Q: What surface of the target does the binder cover?

A: The target is a SUKH-4 immunity protein from Streptomyces. The binder, built from two helices, covers a stretch of loops, strand edges and short helices where acidic side chains surround hydrophobic patches. All structures here are computed, and every effect on binding reflects a model's assessment of the interface rather than a measurement.

Q: The target sequence is: MMESVFGAENLNTWPEPKLPEDLRSASREFLMEVGLPDDPASFFLLDDAPLKDEDSSEGLSRCSSLAGFSQYQGMPAEWAKWLVLGEIGVDPVVLDPCSGTVYSLPDGEYRADPLNSSVESFASFLYLLEGRRSEWDPEASEEPIDPRSAVTALRESLEQADPLPFEGHEPGWSESFDQDDDGPRMPTWDFLLRQIYEG

The starting binder is: MKKLKKRRRRLRRRLKFSLKKIIYLLEALEFIDRWFKKHGFDRENEKEIVYKAAEAEKVAKALVRQIERYEELVEELEEVEEKIREAEQ

This is the structural model for those sequences.
Amino acid sequence: MMESVFGAENLNTWPEPKLPEDLRSASREFLMEVGLPDDPASFFLLDDAPLKDEDSSEGLSRCSSLAGFSQYQGMPAEWAKWLVLGEIGVDPVVLDPCSGTVYSLPDGEYRADPLNSSVESFASFLYLLEGRRSEWDPEASEEPIDPRSAVTALRESLEQADPLPFEGHEPGWSESFDQDDDGPRMPTWDFLLRQIYEG
Amino acid sequence: MKKLKKRRRRLRRRLKFSLKKIIYLLEALEFIDRWFKKHGFDRENEKEIVYKAAEAEKVAKALVRQIERYEELVEELEEVEEKIREAEQ
């Protein structure tokens, strides 16, 4: 449960009037009842400004308000209406209210990459990473950590929970990762796991 | 004061990730450079050469933007740290 890992004071829920009408019911229920973390130790930095702005009628910003919006290419027609949740690393994390799919917007590249199949799946990744911190963070572990084993186990668990962000990509720490031919481009979750691997 | 210290922590975390993204983008440029050195300029692979050059352009633009963002975050952090110092006087 998100509360057991992040603490209730670090979870932000949305009152129903603050949620857009076009949000599918599963996403709406999750944001109302469970919410998302706003914890400095999390990889995810929640964009809570719209939620806390008394003058805002919506508790989430729309992608039409993003800096560089007009420079994005190859986007679905309705992406202007996608909802900004926050960021991972420095890449915006956004939610398509119709499909429920979560995307990453790699900063400065002006495109969207599938990140998670749903906001619940996205949150479960945050839950798994934080709940298993002693397995990958040397500062949280009593035992020495083998970084390769730790990130490999984490990635297996994440991929089992939601394969979408890993489809067609090898881990950036694999010995079979061929930087000469494949390049270093990594999906957002693999980028973070590589950061954990490198320390 | 509590609000200022929270903002400082969030800025420090954003700076950490911004720096990691800069390093990643530099590695991407280094990879593209190695790709050209390995394959060279050959009419038989002209289409792939054009693709890699376009990739290099996109990476370079992302790098410039990320350096600008890093600098903005540094300035914001310095302002917040000064305000914290003044409040502790």

Is binding predicted to improve with K21N, F31L and A62L together?

A: No, predicted binding declines sharply, and the model cannot place this mutant reliably. In the baseline, the best design so far, Lys21 on the binder's first helix forms a salt bridge with target Asp91, and Phe31 lies along target residues Gln179 to Pro184. Ala62, on the second helix, meets target Gly108. Lost charge, a lost ring or crowding could each be responsible.

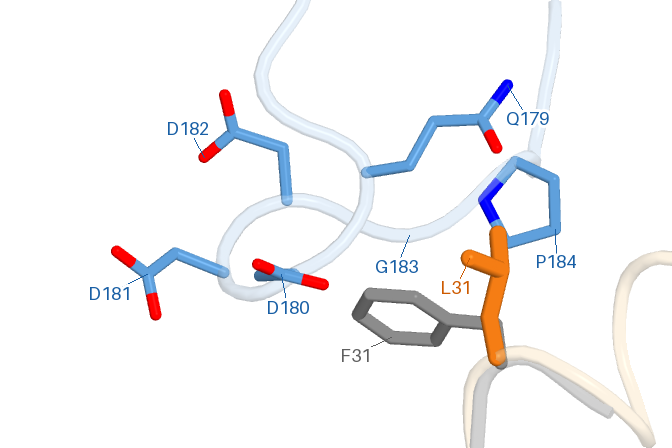
F31L overlaid on the earlier pose near Gln179 to Pro184, with the old side chain gray, the new one orange and target residues blue. These views use one predicted model apiece and draw its polar contacts as dashes; the text goes by what most predictions agree on, which may be fewer bonds.

Q: Should the combination F17L, E27P and A62I be avoided?

A: Yes, predicted binding drops steeply, again without a trustworthy pose. Binder Phe17 normally nestles against target Phe43, Gly89 and Leu192, while binder Glu27 pairs with target Arg194. Proline removes that charge and tends to break helices, but no single swap can be blamed.

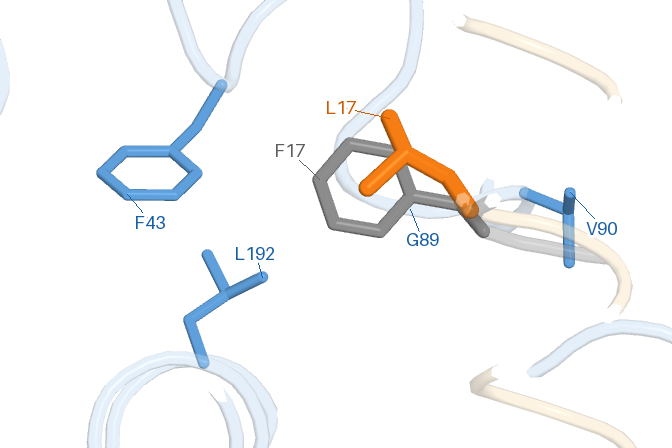
F17L overlaid on the earlier pose, beside target Phe43, Gly89, Val90 and Leu192.

Q: Is binding better after F31Y, or not?

A: Better, by prediction, so this mutant becomes the baseline. Where phenylalanine spreads along the target's acidic stretch, tyrosine concentrates on Gln179 and hydrogen bonds to it. A ring with a polar tip plausibly suits this polar surface.

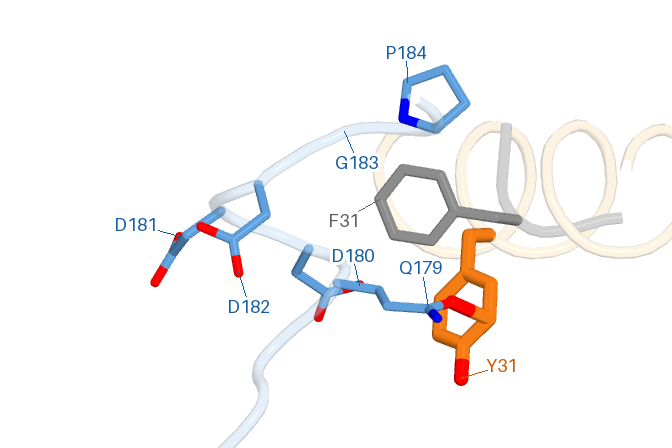
F31Y beside target residues Gln179 to Pro184.

Q: Does K21Y give the target a stronger partner?

A: No, a far weaker one is predicted, with no dependable placement. Binder Lys21 rests its carbon chain on target Val90 and Phe191 and offers its charge to Asp91. Tyrosine cannot form that salt bridge, which may matter in this baseline.

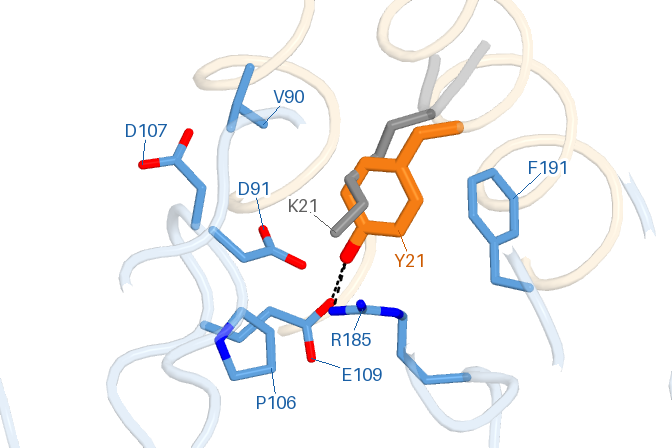
K21Y near target Val90, Asp91, Asp107 and Phe191.

Q: Does K58R improve on the baseline?

A: No, modelled binding declines. On the binder's second helix, lysine only grazes target Arg185, and arginine only grazes Gly108 and Glu109. Elsewhere, binder Lys6 loses a salt bridge to target Asp48, and binder Arg14 and Tyr31 lose some packing. The local contacts do not explain the decline.

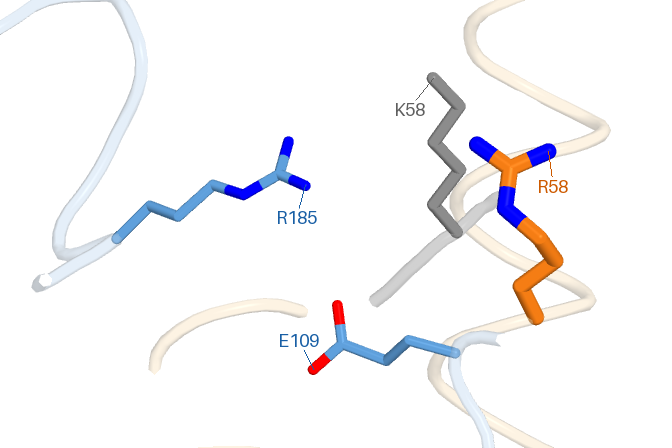
K58R near target Glu109 and Arg185.

Q: Should R13G, K21Y and K52V together be avoided?

A: Yes, computed binding falls a long way, and the pose is uncertain. In the baseline, binder Arg13 hydrogen bonds to the target backbone at Pro40 and Ser42, while binder Lys52 hardly reaches target Asp180. Glycine removes the arginine's bonds and may loosen the helix, though K21Y alone already gives a large predicted drop.

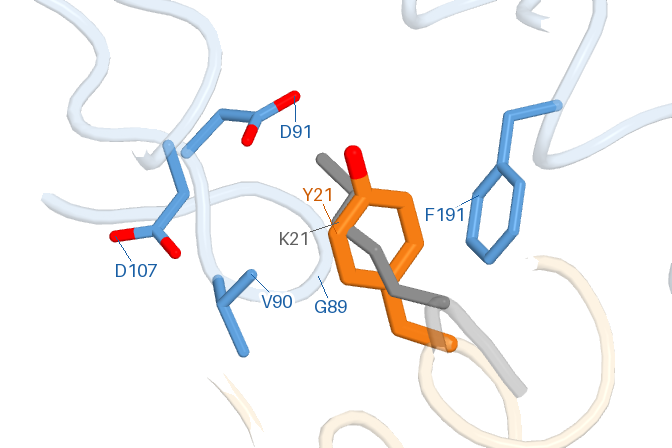
K21Y among target Gly89, Val90, Asp91, Asp107 and Phe191.

Q: Is binding better after K20Y, or not?

A: Not better; it is predicted to be worse. Both side chains lean on target Gln195, so the ring finds no new partner. Binder Lys6 loses its salt bridges to target Asp38 and Asp48, and binder Arg13 comes near the like-charged target Arg133. These distant shifts may outweigh some added packing by the second helix.

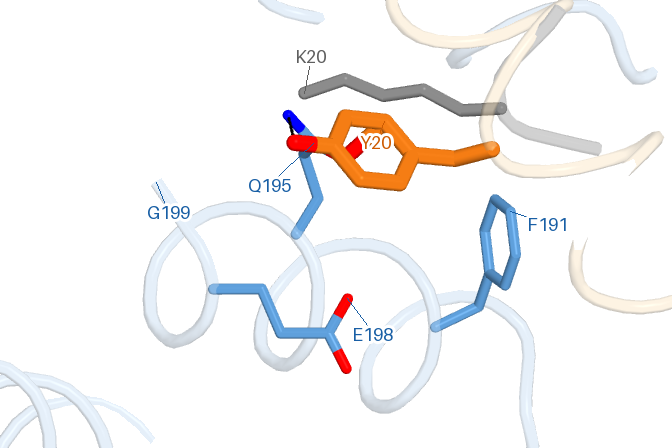
K20Y near target Phe191, Gln195, Glu198 and Gly199.

Q: Do R9E, R13T and A28I make a stronger partner?

A: Yes, a much stronger one in the prediction, and all three carry into the new baseline. Binder Glu9 keeps the arginine's contact with target Pro40. Binder Thr13 gives up the hydrogen bond to target Ser42 but retains the one to Pro40's backbone and still touches Leu45. Binder Ile28 reaches target Arg185 as well as Pro184, which alanine already touches. Fuller packing or less crowded positive charge on the first helix could help, but the swaps' contributions cannot be separated.

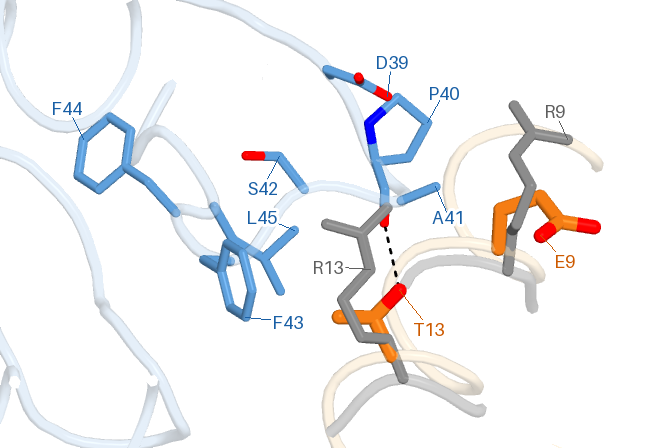
R13T and R9E beside target residues Asp39 to Leu45.

Q: Has binding improved with Y31W?

A: No, predicted binding is on a par, so the baseline stays. Binder Tyr31 now lies against target Asp180, Gly183 and Pro184. Tryptophan keeps Gly183 and Pro184, trades Asp180 for Asp181 and Asp182, and hydrogen bonds to the backbone of Asp178. The site seems to accept either ring.

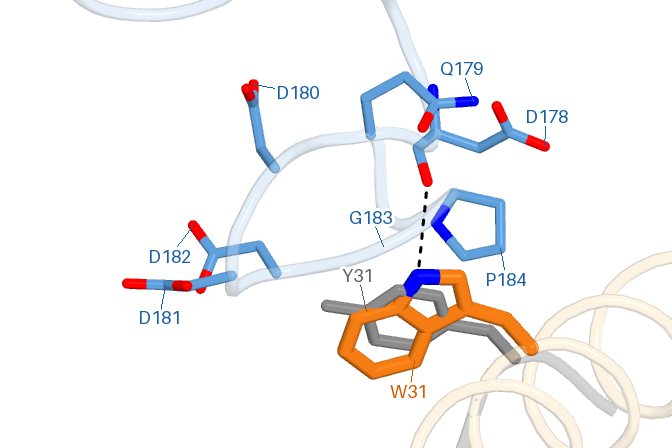
Y31W along target residues Asp178 to Pro184.

Q: Should the set K6Y, R14K and K58R be avoided?

A: Not necessarily; it is computed to be neutral and is not kept. Binder Tyr6 replaces a salt bridge to target Asp38 with a hydrogen bond and adds contact with Leu51. Binder Lys14 still touches target Leu45 but loses the arginine's bridge to Glu87, while position 58 makes no lasting contact either way. Binder Arg10 gains a bridge to target Asp48, so gains and losses may cancel.

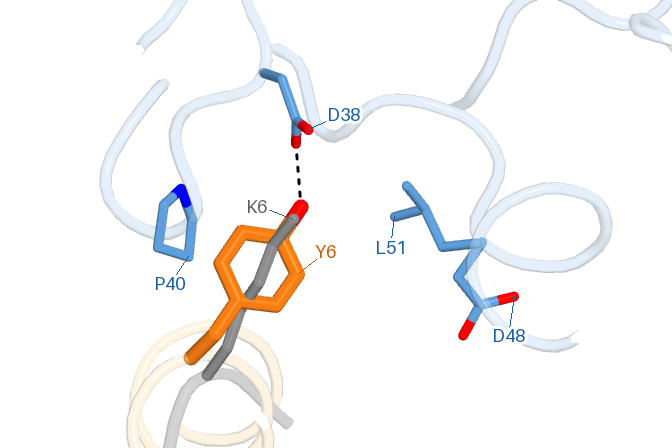
K6Y near target Asp38, Pro40, Asp48 and Leu51.

Q: Is binding better after V59F, or not?

A: Not better; it is essentially unchanged in the model. On the second helix, valine just brushes target Arg185, whereas phenylalanine settles against Arg185 and Glu109. Binder Lys21 loses contact with target Phe191, and binder Ile28 with Pro184, perhaps offsetting that gain. Valine stays.

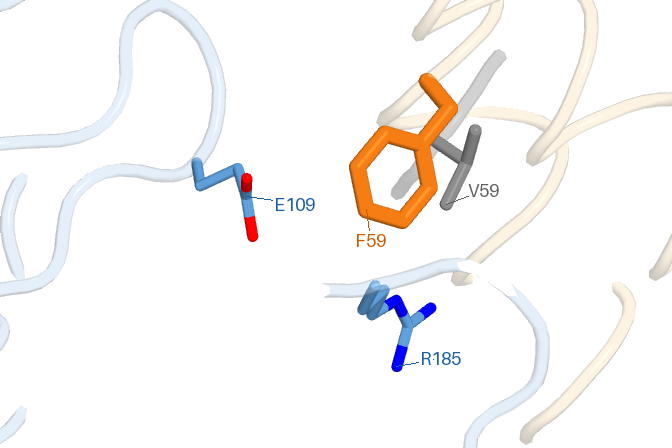
V59F beside target Glu109 and Arg185.

Q: Does Y31F offer a stronger partner than the baseline?

A: No, an equivalent one is expected, and tyrosine stays. Phenylalanine also covers target Gly183 and Pro184, exchanging Asp180 for Asp181 and Asp182. Tyrosine no longer bonds to target Gln179 in this baseline, which may be why its earlier advantage disappears.

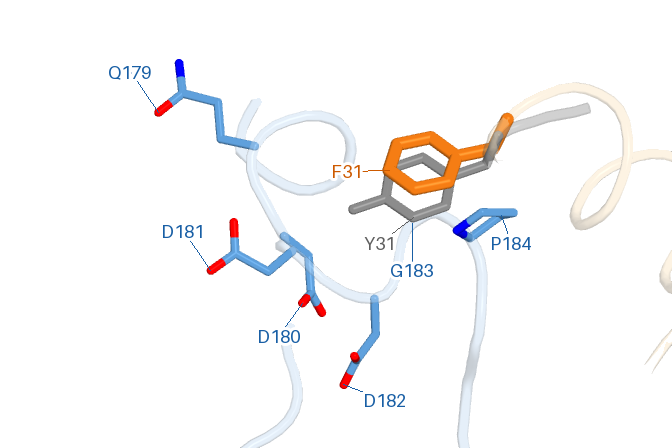
Y31F along target residues Gln179 to Pro184.

Q: Do K21Y, Y31W and V59F together improve binding?

A: No, predicted binding is about level, and the baseline stands. Binder Tyr21 gives up target Asp91 but keeps Val90 and Phe191 and hydrogen bonds to the backbone of Asp107. Binder Trp31 covers target Asp181 to Pro184, and binder Phe59 meets Glu109 and Arg185. Binder Arg10 and Lys58 gain salt bridges while Arg69 loses one. The cost of K21Y thus appears to depend on the rest of the design.

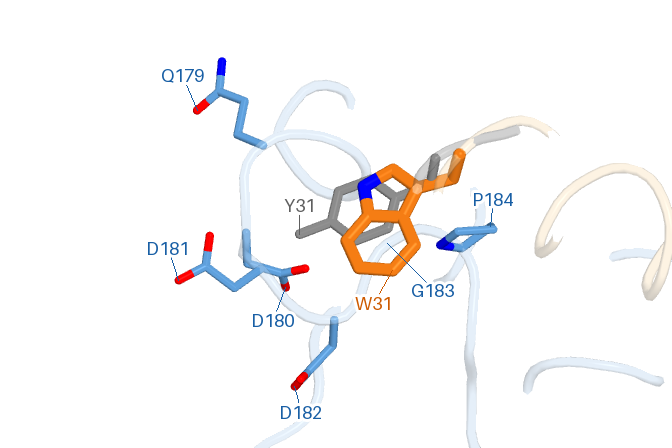
Y31W beside target residues Gln179 to Pro184.

Q: Should F17V be avoided?

A: Yes, modelled binding drops heavily. The binder's phenylalanine spans target Phe43, Gly89, Leu192 and Gln195, while valine reaches only Gly89. Binder Arg14 and Lys21 also lose packing. The short side chain probably leaves a hydrophobic pocket unfilled, a reading consistent with the earlier mutant containing F17L.

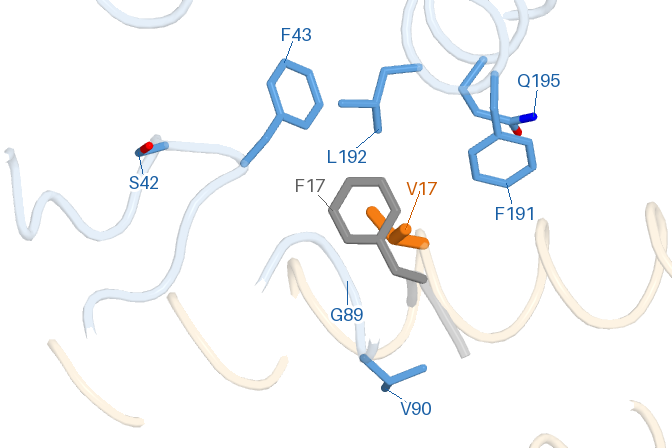
F17V near target Phe43, Gly89, Leu192 and Gln195.

Q: Is binding better after K6Y, K20Y and Y31W, or not?

A: Not better; the prediction is about the same. Binder Tyr6 again trades the salt bridge to target Asp38 for a hydrogen bond. Binder Trp31 stays over target Gly183 and Pro184 and bonds to the backbone of Gln179. Binder Tyr20 now reaches target Phe191 as well as Gln195, possibly making it easier to tolerate here. These swaps are not kept.

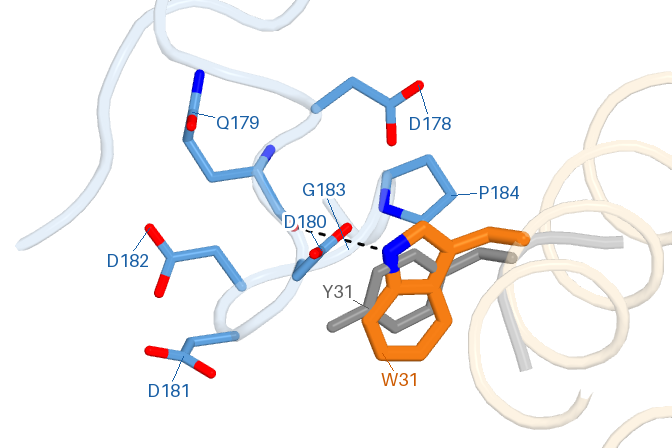
Y31W alongside target residues Asp178 to Pro184.

Q: Which design is best overall?

A: The one carrying R9E, R13T, A28I and F31Y. It has a confidently modelled interface and is predicted to bind far better than the start.

Its sequence is: MKKLKKRRERLRTRLKFSLKKIIYLLEILEYIDRWFKKHGFDRENEKEIVYKAAEAEKVAKALVRQIERYEELVEELEEVEEKIREAEQ

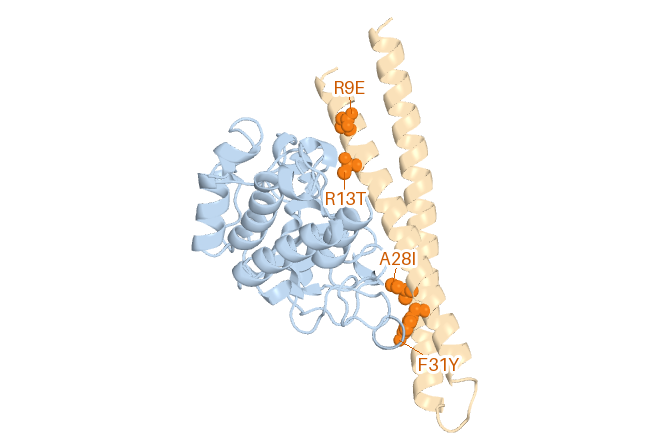
The final complex, with the target pale blue, the binder pale orange and side chains that differ from the start as orange spheres.

Q: What does this target want from a binder?

A: The predictions favor a first helix that combines hydrophobic packing with well-placed charges. The clearest requirement is a large hydrophobic side chain at binder position 17, with phenylalanine against target Phe43 and Leu192. At position 31, phenylalanine, tyrosine and tryptophan all serve over target Gly183 and Pro184. Glu9, Thr13 and Ile28 are favored as a group.

In the modelled interface, binder Lys6, Arg14 and Lys21 pair with target Asp38, Glu87 and Asp91, though some of these pairings can be traded away. Binder Tyr24 lies against target Met186 and Phe191, and binder Glu27 meets target Arg194. The second helix adds salt bridges from Glu55 to target Arg185 and from Arg69 to target Asp107.

The predictions argue against shrinking Phe17, and suggest caution with tyrosine at 20 or 21 and arginine at 58, each harmful alone and merely neutral in later combinations. Glycine and proline within the first helix remain suspect, although neither appears in isolation. Extra bulk at 31 or 59 brings no predicted gain.